Tuning an antibody Fv against a Sphingobacterium HPt domain

The target is an HPt (histidine phosphotransfer) domain-containing protein from Sphingobacterium, and the sequence used here may be just one domain of it. The site is a helical surface where hydrophobic side chains lie among charged ones.

Target sequence: MIYQIIKPEIIQSAMMNNVEMIKQFLELYLLHTPLDFEKLTQAVSKKNKVDIAHYAHHIKPTMEYIGASEMRINFQELETLAKSDVLVEELEDTFTTIGKQFDLLMTELQSYLESLP

Starting Fv: VH: DVQLQESGPSLVKPSQTLSLTCSVTGDSVTSNYWSWIRKFPGNRLEYMGYVESDGDTVYNPSLKSRISITRDTSKNQYYLDLNSVTTEDTATYYCANLALNYWGQGTLVTVSA VL: DIVLTQSPATLSVTPGNSVSLSCRASQSIWKFLHWYQQKSHESPRLLIKFAARRDSGIPSRFSGSGSGTDFTLSINSVETEDFGMYFCQQSATSNFTFGGGTKLEIK

Co-folded model of the target and the binder:
Amino acid sequence: MIYQIIKPEIIQSAMMNNVEMIKQFLELYLLHTPLDFEKLTQAVSKKNKVDIAHYAHHIKPTMEYIGASEMRINFQELETLAKSDVLVEELEDTFTTIGKQFDLLMTELQSYLESLP
Amino acid sequence: DVQLQESGPSLVKPSQTLSLTCSVTGDSVTSNYWSWIRKFPGNRLEYMGYVESDGDTVYNPSLKSRISITRDTSKNQYYLDLNSVTTEDTATYYCANLALNYWGQGTLVTVSA
Amino acid sequence: DIVLTQSPATLSVTPGNSVSLSCRASQSIWKFLHWYQQKSHESPRLLIKFAARRDSGIPSRFSGSGSGTDFTLSINSVETEDFGMYFCQQSATSNFTFGGGTKLEIK
Repeated sequence: MIYQIIKPEIIQSAMMNNVEMIKQFLELYLLHTPLDFEKLTQAVSKKNKVDIAHYAHHIKPTMEYIGASEMRINFQELETLAKSDVLVEELEDTFTTIGKQFDLLMTELQSYLESLP
Repeated sequence: DVQLQESGPSLVKPSQTLSLTCSVTGDSVTSNYWSWIRKFPGNRLEYMGYVESDGDTVYNPSLKSRISITRDTSKNQYYLDLNSVTTEDTATYYCANLALNYWGQGTLVTVSA
Repeated sequence: DIVLTQSPATLSVTPGNSVSLSCRASQSIWKFLHWYQQKSHESPRLLIKFAARRDSGIPSRFSGSGSGTDFTLSINSVETEDFGMYFCQQSATSNFTFGGGTKLEIK
């Protein structure tokens, strides 16, 4: 499987190539990450820049665990914009990009989990 | 191994607050997210909400004005308070972890005058 | 809210035969669909997580399939201990929801 968002080699290295540890990690990630992203989505909908910055900051390091370097950069950009003087409307393009990446991320993580013995 | 046990009254009068305790063993209440679920007569399950490892909460929107989930880290317990109950709140109440793979035994709470 | 519709409401089966239970979501939930068994006077027991992954200790006669909106729990060669209620549950949003259940009973 060719992945655009995740880097399985980073996940494998972090879990010492232990398939059962990788499965448990992926299941926890898939359980928690949609809930975290939902909080960010709600903050954007409510135009609450303080919460946008907070939740983008919270999610950002979890992108490193799966090798999602481009997504990490986009979460950092969103956090930076939310802390600046720009209006929330100016964050929407960055958030839309992150949203598309998130959908692909969920698909890739589920495919990777299914590929494990 | 994680074990969960509900405790509290089995009978509550309408308009009162239903208060339940979940005692957690084998894990810390600060190391996981913890849920309340209820099963109505007729076998309908409803997810009520959860408390996060840092104490923040997320509630079912249909209950948001009446529900409170709190915890006591020193007792390794978390709690459900449901305000202004009616007979429609009669159910078996379960505590569980977020993944819903560890459940308490359930406690039947009847709301009746 | 994401509505999960289970069918049939009741399924009568002779032990040894195989059955399939359906769960349909009102919107795509990818594979964030989990299956539970609940026997009389017991707590729910997780059977299948993420549409197709058996939980630890679950017999191989239980299997799950589907993605998006249409999901199936299959039980090959039903045993007498399998009778009871079966629920699907979604974790795609923080407002987890359950299906209405399917009762599996002896024919």

Numbering runs sequentially along each chain and follows no antibody scheme. Binder residues are labelled VH or VL, and all others belong to the target. The structures and binding effects are computed estimates that only experiments could confirm.

In the starting model, VH Leu98 and VH Tyr33 lay against Leu31, His32 and Leu35, while VH Glu52 paired with Lys39. VL Trp30, VL Phe32 and VL Phe50 covered a patch including Leu30, Pro34 and Met106. VL Lys49 and VL Arg53 formed salt bridges with Glu27, as VL Lys31 did with Glu114, and VL Ser94 hydrogen-bonded to Glu38. Each step was built on and compared with the reference, the best design up to that point.

Step 1. VH p.Leu98Phe scored below the reference. The leucine, in CDR-H3, had rested against Leu31 and Leu35. Phenylalanine kept those partners and added His32, and VL Phe96 came into contact with Leu35. The extra contact brought no benefit, perhaps because a flat, rigid ring suits this stretch of helix less well than a branched aliphatic side chain.

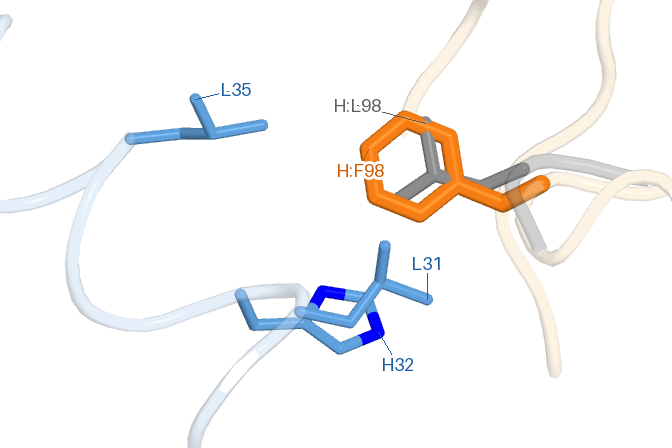
VH p.Leu98Phe beside Leu31, His32 and Leu35, with the old side chain in gray, the new one in orange and target residues in blue. Only one of the repeated predictions is pictured each time, with dashes for its possible hydrogen bonds; the description keeps to bonds found in a majority of the models.

Step 2. With VH p.Tyr33Trp, predicted binding was essentially unchanged. The larger ring in CDR-H1 retained the tyrosine's contact with His32 and extended to Leu35. VH Leu98 also met His32, and VL Phe96 met Leu35. There seemed to be room for an indole, but it offered no clear advantage and was not kept.

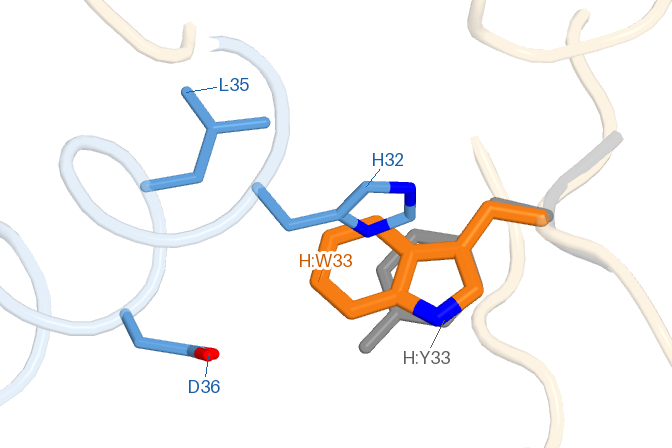
VH p.Tyr33Trp with His32, Leu35 and Asp36.

Step 3. VL p.Trp30His + p.Phe32His + p.Phe50Lys greatly reduced predicted binding. The original aromatics in CDR-L1 and CDR-L2 had covered Glu27, Leu30, Pro34, Asp103 and Met106, and the variant could not be placed reliably on the target. Putting polar side chains over a largely hydrophobic patch probably cost too much, although no single substitution can be blamed.

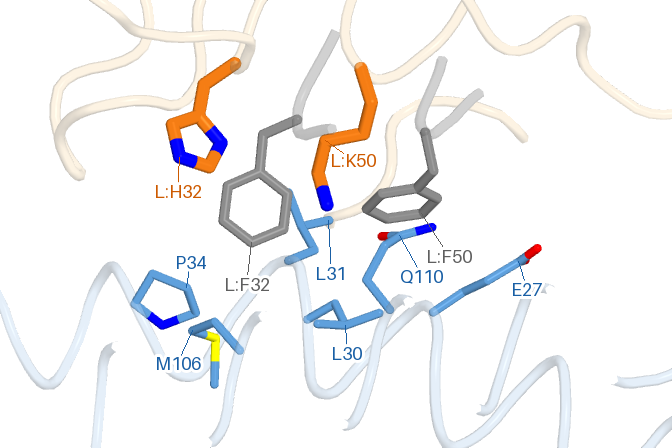
VL p.Phe32His and p.Phe50Lys with Glu27, Leu30, Leu31, Pro34, Met106 and Gln110.

Step 4. VH p.Tyr33Gly came in below the reference. Without a side chain, the position lost its hold on His32. VL Phe96 reached Leu35, but VH Glu52 now sat near Asp36, bringing like charges together. Alongside step 2, this suggested that a ring at VH position 33 provides useful packing.

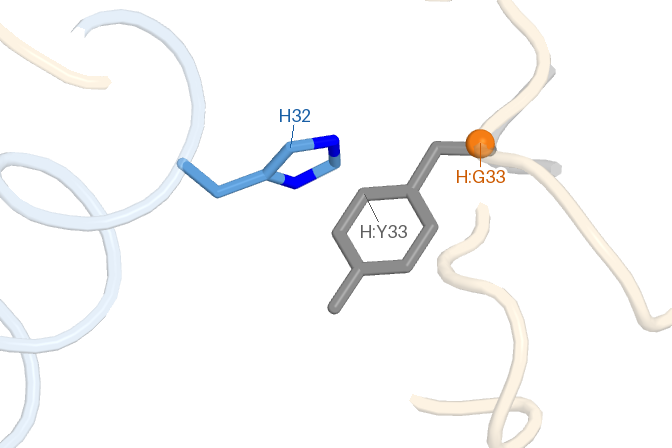
VH p.Tyr33Gly next to His32.

Step 5. VH p.Glu52Met improved predicted binding and became the new reference. The CDR-H2 glutamate gave up its salt bridge to Lys39, and methionine only grazed Asp36, Lys39, Tyr55 and His58. Meanwhile VH Tyr33 settled against Asp36 and hydrogen-bonded to it and to His58. VL Trp30 lost Asp103, and VL Phe32 lost Pro34 and Met106. Removing a negative charge near Asp36 may have let VH sit more comfortably, outweighing those losses.

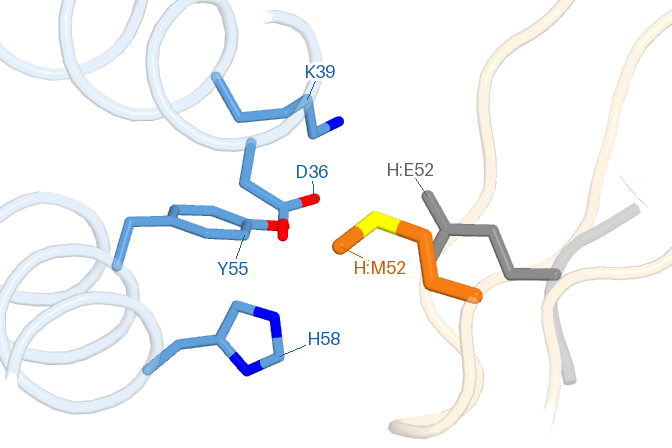
VH p.Glu52Met among Asp36, Lys39, Tyr55 and His58.

Step 6. VH p.Tyr33Trp, now alongside VH Met52, scored below the reference. Tryptophan contacted His32, Leu35 and Asp36, and VH Met52 leaned against Lys39, but the tyrosine's hydrogen bonds to Asp36 and His58 were gone. Their loss could explain why a substitution that was neutral in step 2 carried a cost here.

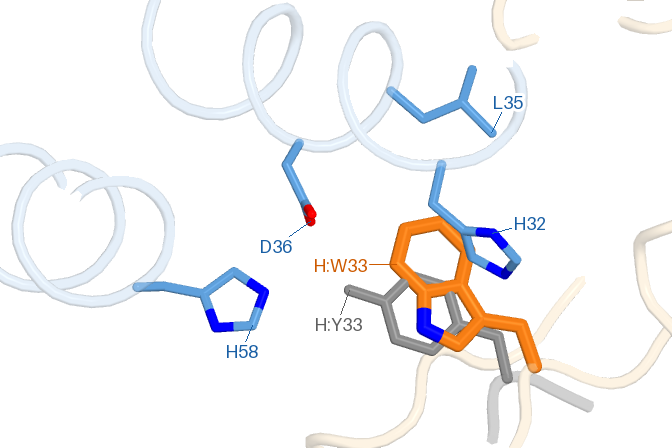
VH p.Tyr33Trp with His32, Leu35, Asp36 and His58.

Step 7. VH p.Leu100Met left predicted binding about where it was. Neither side chain at this CDR-H3 position made lasting contact with the target, so exchanging similar hydrophobic residues presumably mattered little. The leucine stayed.

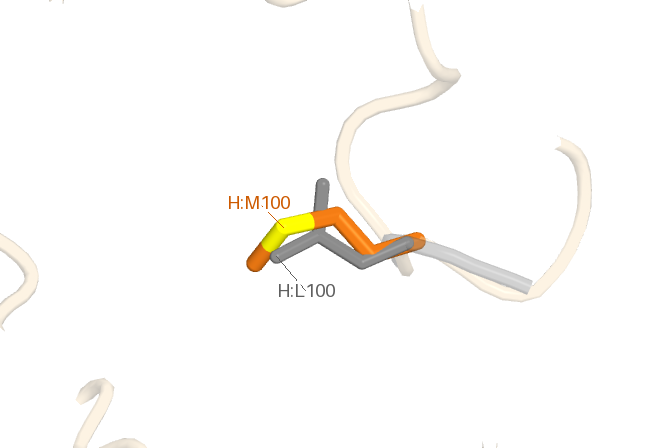
VH p.Leu100Met, with no target residue near enough to show.

Step 8. For VL p.Phe50Tyr, the score fell far below the reference. The phenylalanine had lain against Glu27 and Leu30, whereas the tyrosine variant had no dependable modelled position. The only chemical difference is a hydroxyl, which may have lacked room or a hydrogen-bonding partner, but the contacts did not settle the cause.

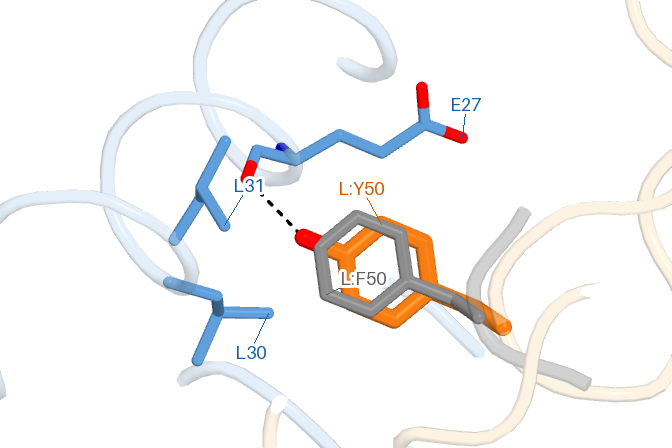
VL p.Phe50Tyr near Glu27, Leu30 and Leu31.

Step 9. VH p.Tyr33Trp + VH p.Met52Glu + VL p.Ala52Lys reduced predicted binding. The restored glutamate paired with Lys39, and the new CDR-L2 lysine formed a salt bridge with Glu114, where alanine had made no regular contact. VL Phe32 also regained Pro34 and Met106. However, tryptophan lacked the tyrosine's hydrogen bonds, VH Asp54 lost its bond to His54, and VH Asp56 lost its links to Lys39 and Tyr55. The new charge pairs apparently could not make up for that polar network.

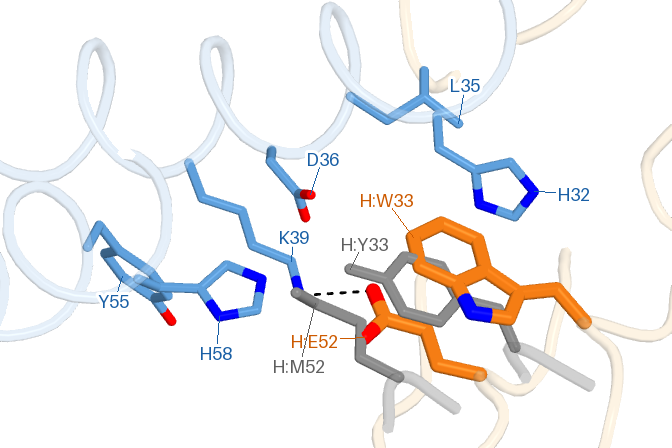
VH p.Tyr33Trp and p.Met52Glu with His32, Leu35, Asp36, Lys39, Tyr55 and His58.

Step 10. VH p.Met52Glu + VH p.Val58Ala + VL p.Ala52Lys scored below the reference. Glutamate again paired with Lys39 but also lay close to Asp36. Alanine only skimmed Lys39, which the CDR-H2 valine had pressed against, and VL Lys52 touched Glu114 without a salt bridge. The hydrogen bonds from VH Tyr33 to His58 and VH Asp54 to His54 disappeared. This fitted the idea that glutamate is awkward at VH position 52, without isolating its effect.

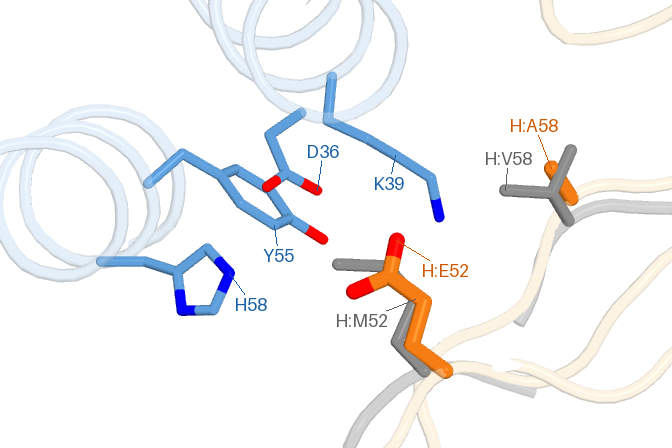
VH p.Met52Glu and p.Val58Ala with Asp36, Lys39, Tyr55 and His58.

Step 11. Predicted binding dropped sharply when VH p.Leu98Phe was made on the current reference. Leucine had been nestled against Leu31, His32 and Leu35, and with phenylalanine the arrangement of the complex became uncertain. The penalty exceeded that in step 1, possibly because the fit around VH had become less forgiving.

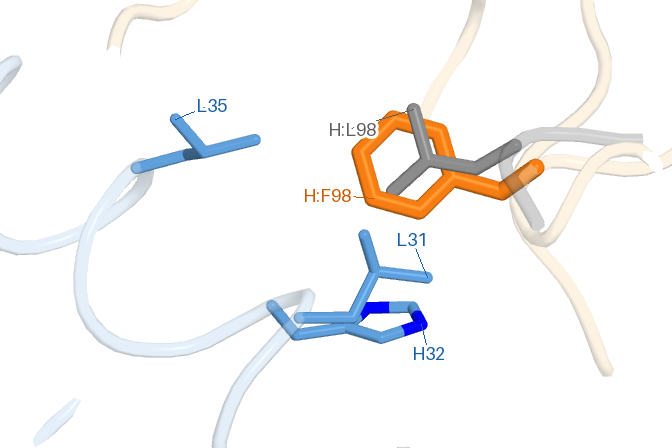
VH p.Leu98Phe beside Leu31, His32 and Leu35.

Step 12. VH p.Leu98Trp scored far below the reference. A still larger ring replaced the leucine facing Leu31, His32 and Leu35, and no trustworthy complex emerged. With both phenylalanine results, this pointed to a space too tight for aromatics.

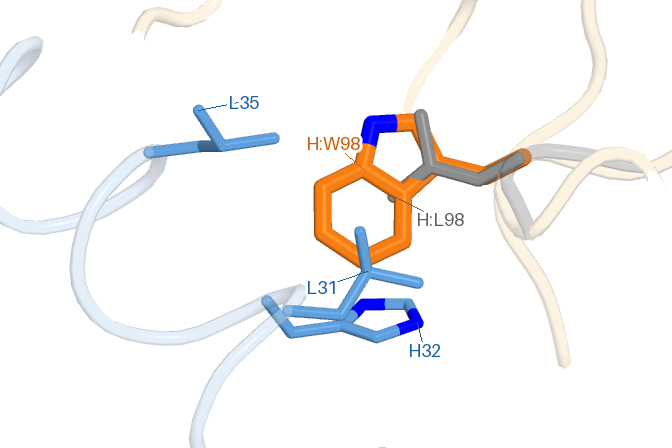
VH p.Leu98Trp, overlaid on the reference pose, with Leu31, His32 and Leu35.

Step 13. VH p.Tyr33Leu + p.Ser53Pro + p.Leu98Val brought a large reduction in predicted binding. The variant had no reliable placement, so any explanation is chemical inference. Leucine cannot make the tyrosine's hydrogen bonds to Asp36 and His58, and valine has less reach toward Leu31 and Leu35. The serine had not engaged the target, but proline could have distorted CDR-H2.

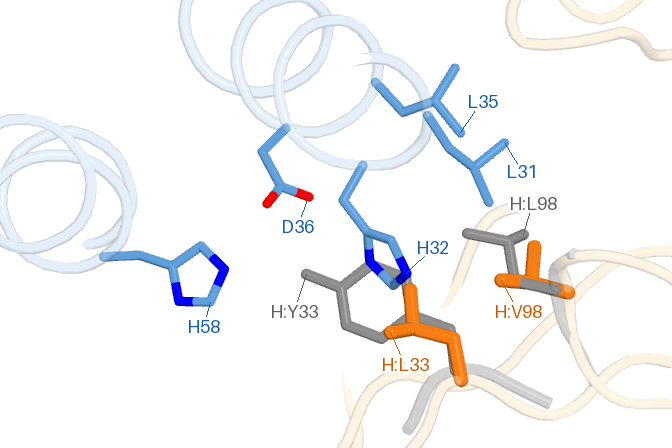
VH p.Tyr33Leu and p.Leu98Val, overlaid on the reference pose, with Leu31, His32, Leu35, Asp36 and His58.

Step 14. VH p.Leu98Val + VL p.Trp30Thr + VL p.Lys31Leu scored below the reference. Valine made only glancing contact with Leu31, His32 and Leu35. Threonine hydrogen-bonded to Gln110 where tryptophan had rested against it, and VL Leu31 touched Gln110 and Glu114 but could not replace the lysine's salt bridge. Looser packing and the missing charge pair were both plausible costs.

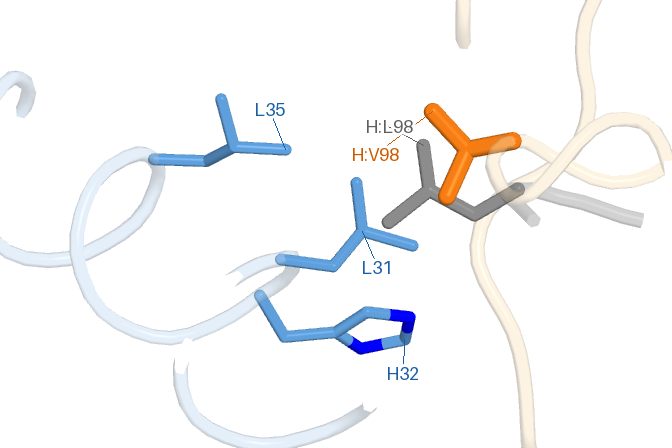
VH p.Leu98Val facing Leu31, His32 and Leu35.

Step 15. With VH p.Ala99Tyr, predicted binding was much reduced. The small CDR-H3 alanine had just brushed Leu31, and the tyrosine variant could not be positioned with confidence. The gap beside the helix was probably too narrow for a ring, so light contact need not signal spare room.

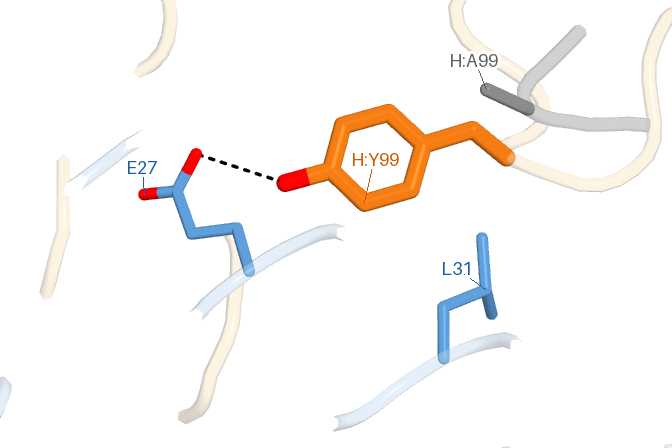
VH p.Ala99Tyr near Glu27 and Leu31.

Step 16. VL p.Ser91Met landed far below the reference. The CDR-L3 serine had lightly touched Leu31 and Leu35, while the longer methionine only grazed Leu31. VH Tyr33 and VH Tyr50 gained contact with Leu35, but VH Tyr33 lost its packing against Asp36 and its bond to His58. Added bulk may have nudged VH out of place, though these shifts hardly explain so large a drop.

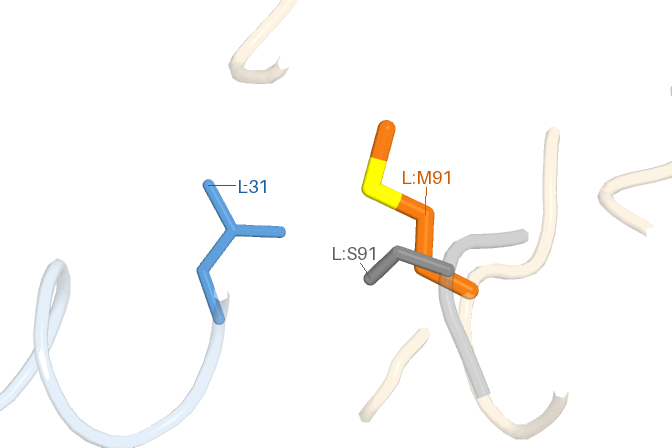
VL p.Ser91Met next to Leu31.

Step 17. VL p.Arg53Tyr + p.Ser91Leu + p.Thr93Ser strongly reduced predicted binding. No convincing complex was obtained. The CDR-L2 arginine, though close to the like-charged Lys23, had paired with Glu27 and lain against Leu113, and tyrosine cannot form that salt bridge. Leucine enlarged VL position 91, as methionine had in step 16, while the threonine had been only marginally involved with Leu35 and Glu38. The first two substitutions were the likelier causes.

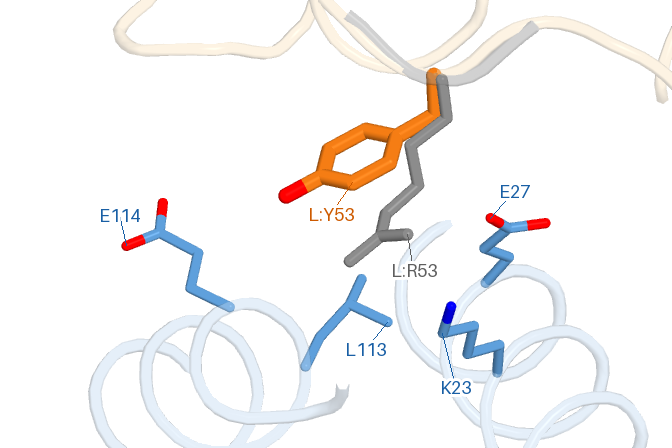
VL p.Arg53Tyr, overlaid on the reference pose, with Lys23, Glu27, Leu113 and Glu114.

Step 18. VH p.Tyr33Trp + VH p.Ser53Asp + VL p.Phe32Leu scored far above the reference and replaced it. Tryptophan lay against His32 and Leu35, giving up the tyrosine's hydrogen bonds, and aspartate, like serine, stayed off the target. VL Leu32 contacted Pro34 and Met106, where phenylalanine had touched Leu30. Nearby, VL Trp30 gained Phe102 and a hydrogen bond to Asp103, and VL Lys31 made a backbone hydrogen bond with Gln110. CDR-H2 lost hydrogen bonds to Lys39, His54 and Tyr55. Since tryptophan alone had lowered the score in step 6, the gain depended on one or both companion substitutions. A better-seated CDR-L1 is a plausible but unproven reason.

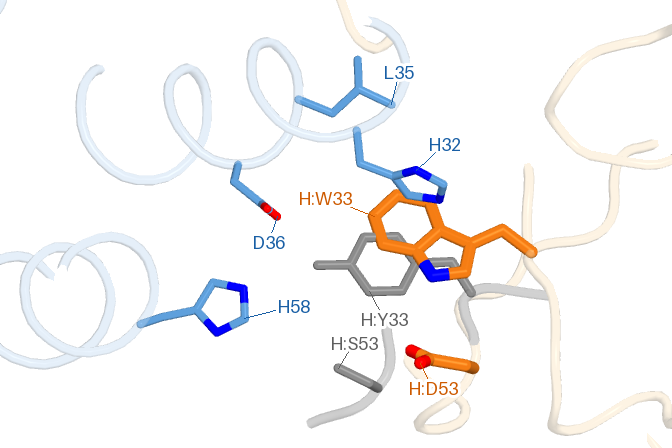
VH p.Tyr33Trp and p.Ser53Asp with His32, Leu35, Asp36 and His58.

The design from step 18 was the best overall, scoring far above the start with a confidently predicted interface. It carried VH p.Tyr33Trp + VH p.Glu52Met + VH p.Ser53Asp + VL p.Phe32Leu.

Final Fv: VH: DVQLQESGPSLVKPSQTLSLTCSVTGDSVTSNWWSWIRKFPGNRLEYMGYVMDDGDTVYNPSLKSRISITRDTSKNQYYLDLNSVTTEDTATYYCANLALNYWGQGTLVTVSA VL: DIVLTQSPATLSVTPGNSVSLSCRASQSIWKLLHWYQQKSHESPRLLIKFAARRDSGIPSRFSGSGSGTDFTLSINSVETEDFGMYFCQQSATSNFTFGGGTKLEIK

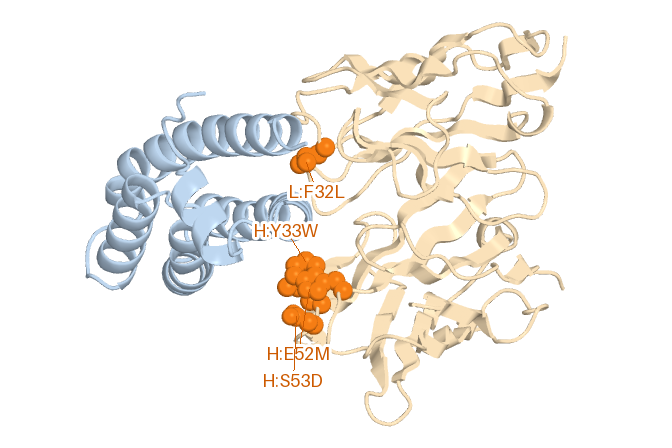
The whole final complex, with the target in pale blue, the binder in pale orange and side chains that differ from the start as orange spheres.

For this target, the predictions favor a closely fitted hydrophobic center. Leu31, His32 and Leu35 were best served by leucine at VH 98 and a ring at VH 33, with VH Tyr50 and VL Phe96 adding cover for Leu35. The choice between tyrosine and tryptophan at VH 33 depended on the other substitutions. The neighboring patch of Leu30, Pro34, Phe102 and Met106 suited VL Phe50, VL Trp30 and, in the final combination, VL Leu32.

Around that center, the models favor complementary polar partners: VL Lys49 and VL Arg53 for Glu27, VL Lys31 for Glu114, VL Ser94 for Glu38 and VH Asp56 for Lys39. At VH 52, near Asp36, neutral methionine was preferred to glutamate despite the lost salt bridge.

The predictions argue against aromatics at VH 98, bulk at VH 99 or VL 91, a hydroxyl on VL Phe50, stripping the side chain from VH 33, and making the VL aromatic patch polar all at once. They favor side chains that fit the space and suit their neighbors over those that simply add contacts.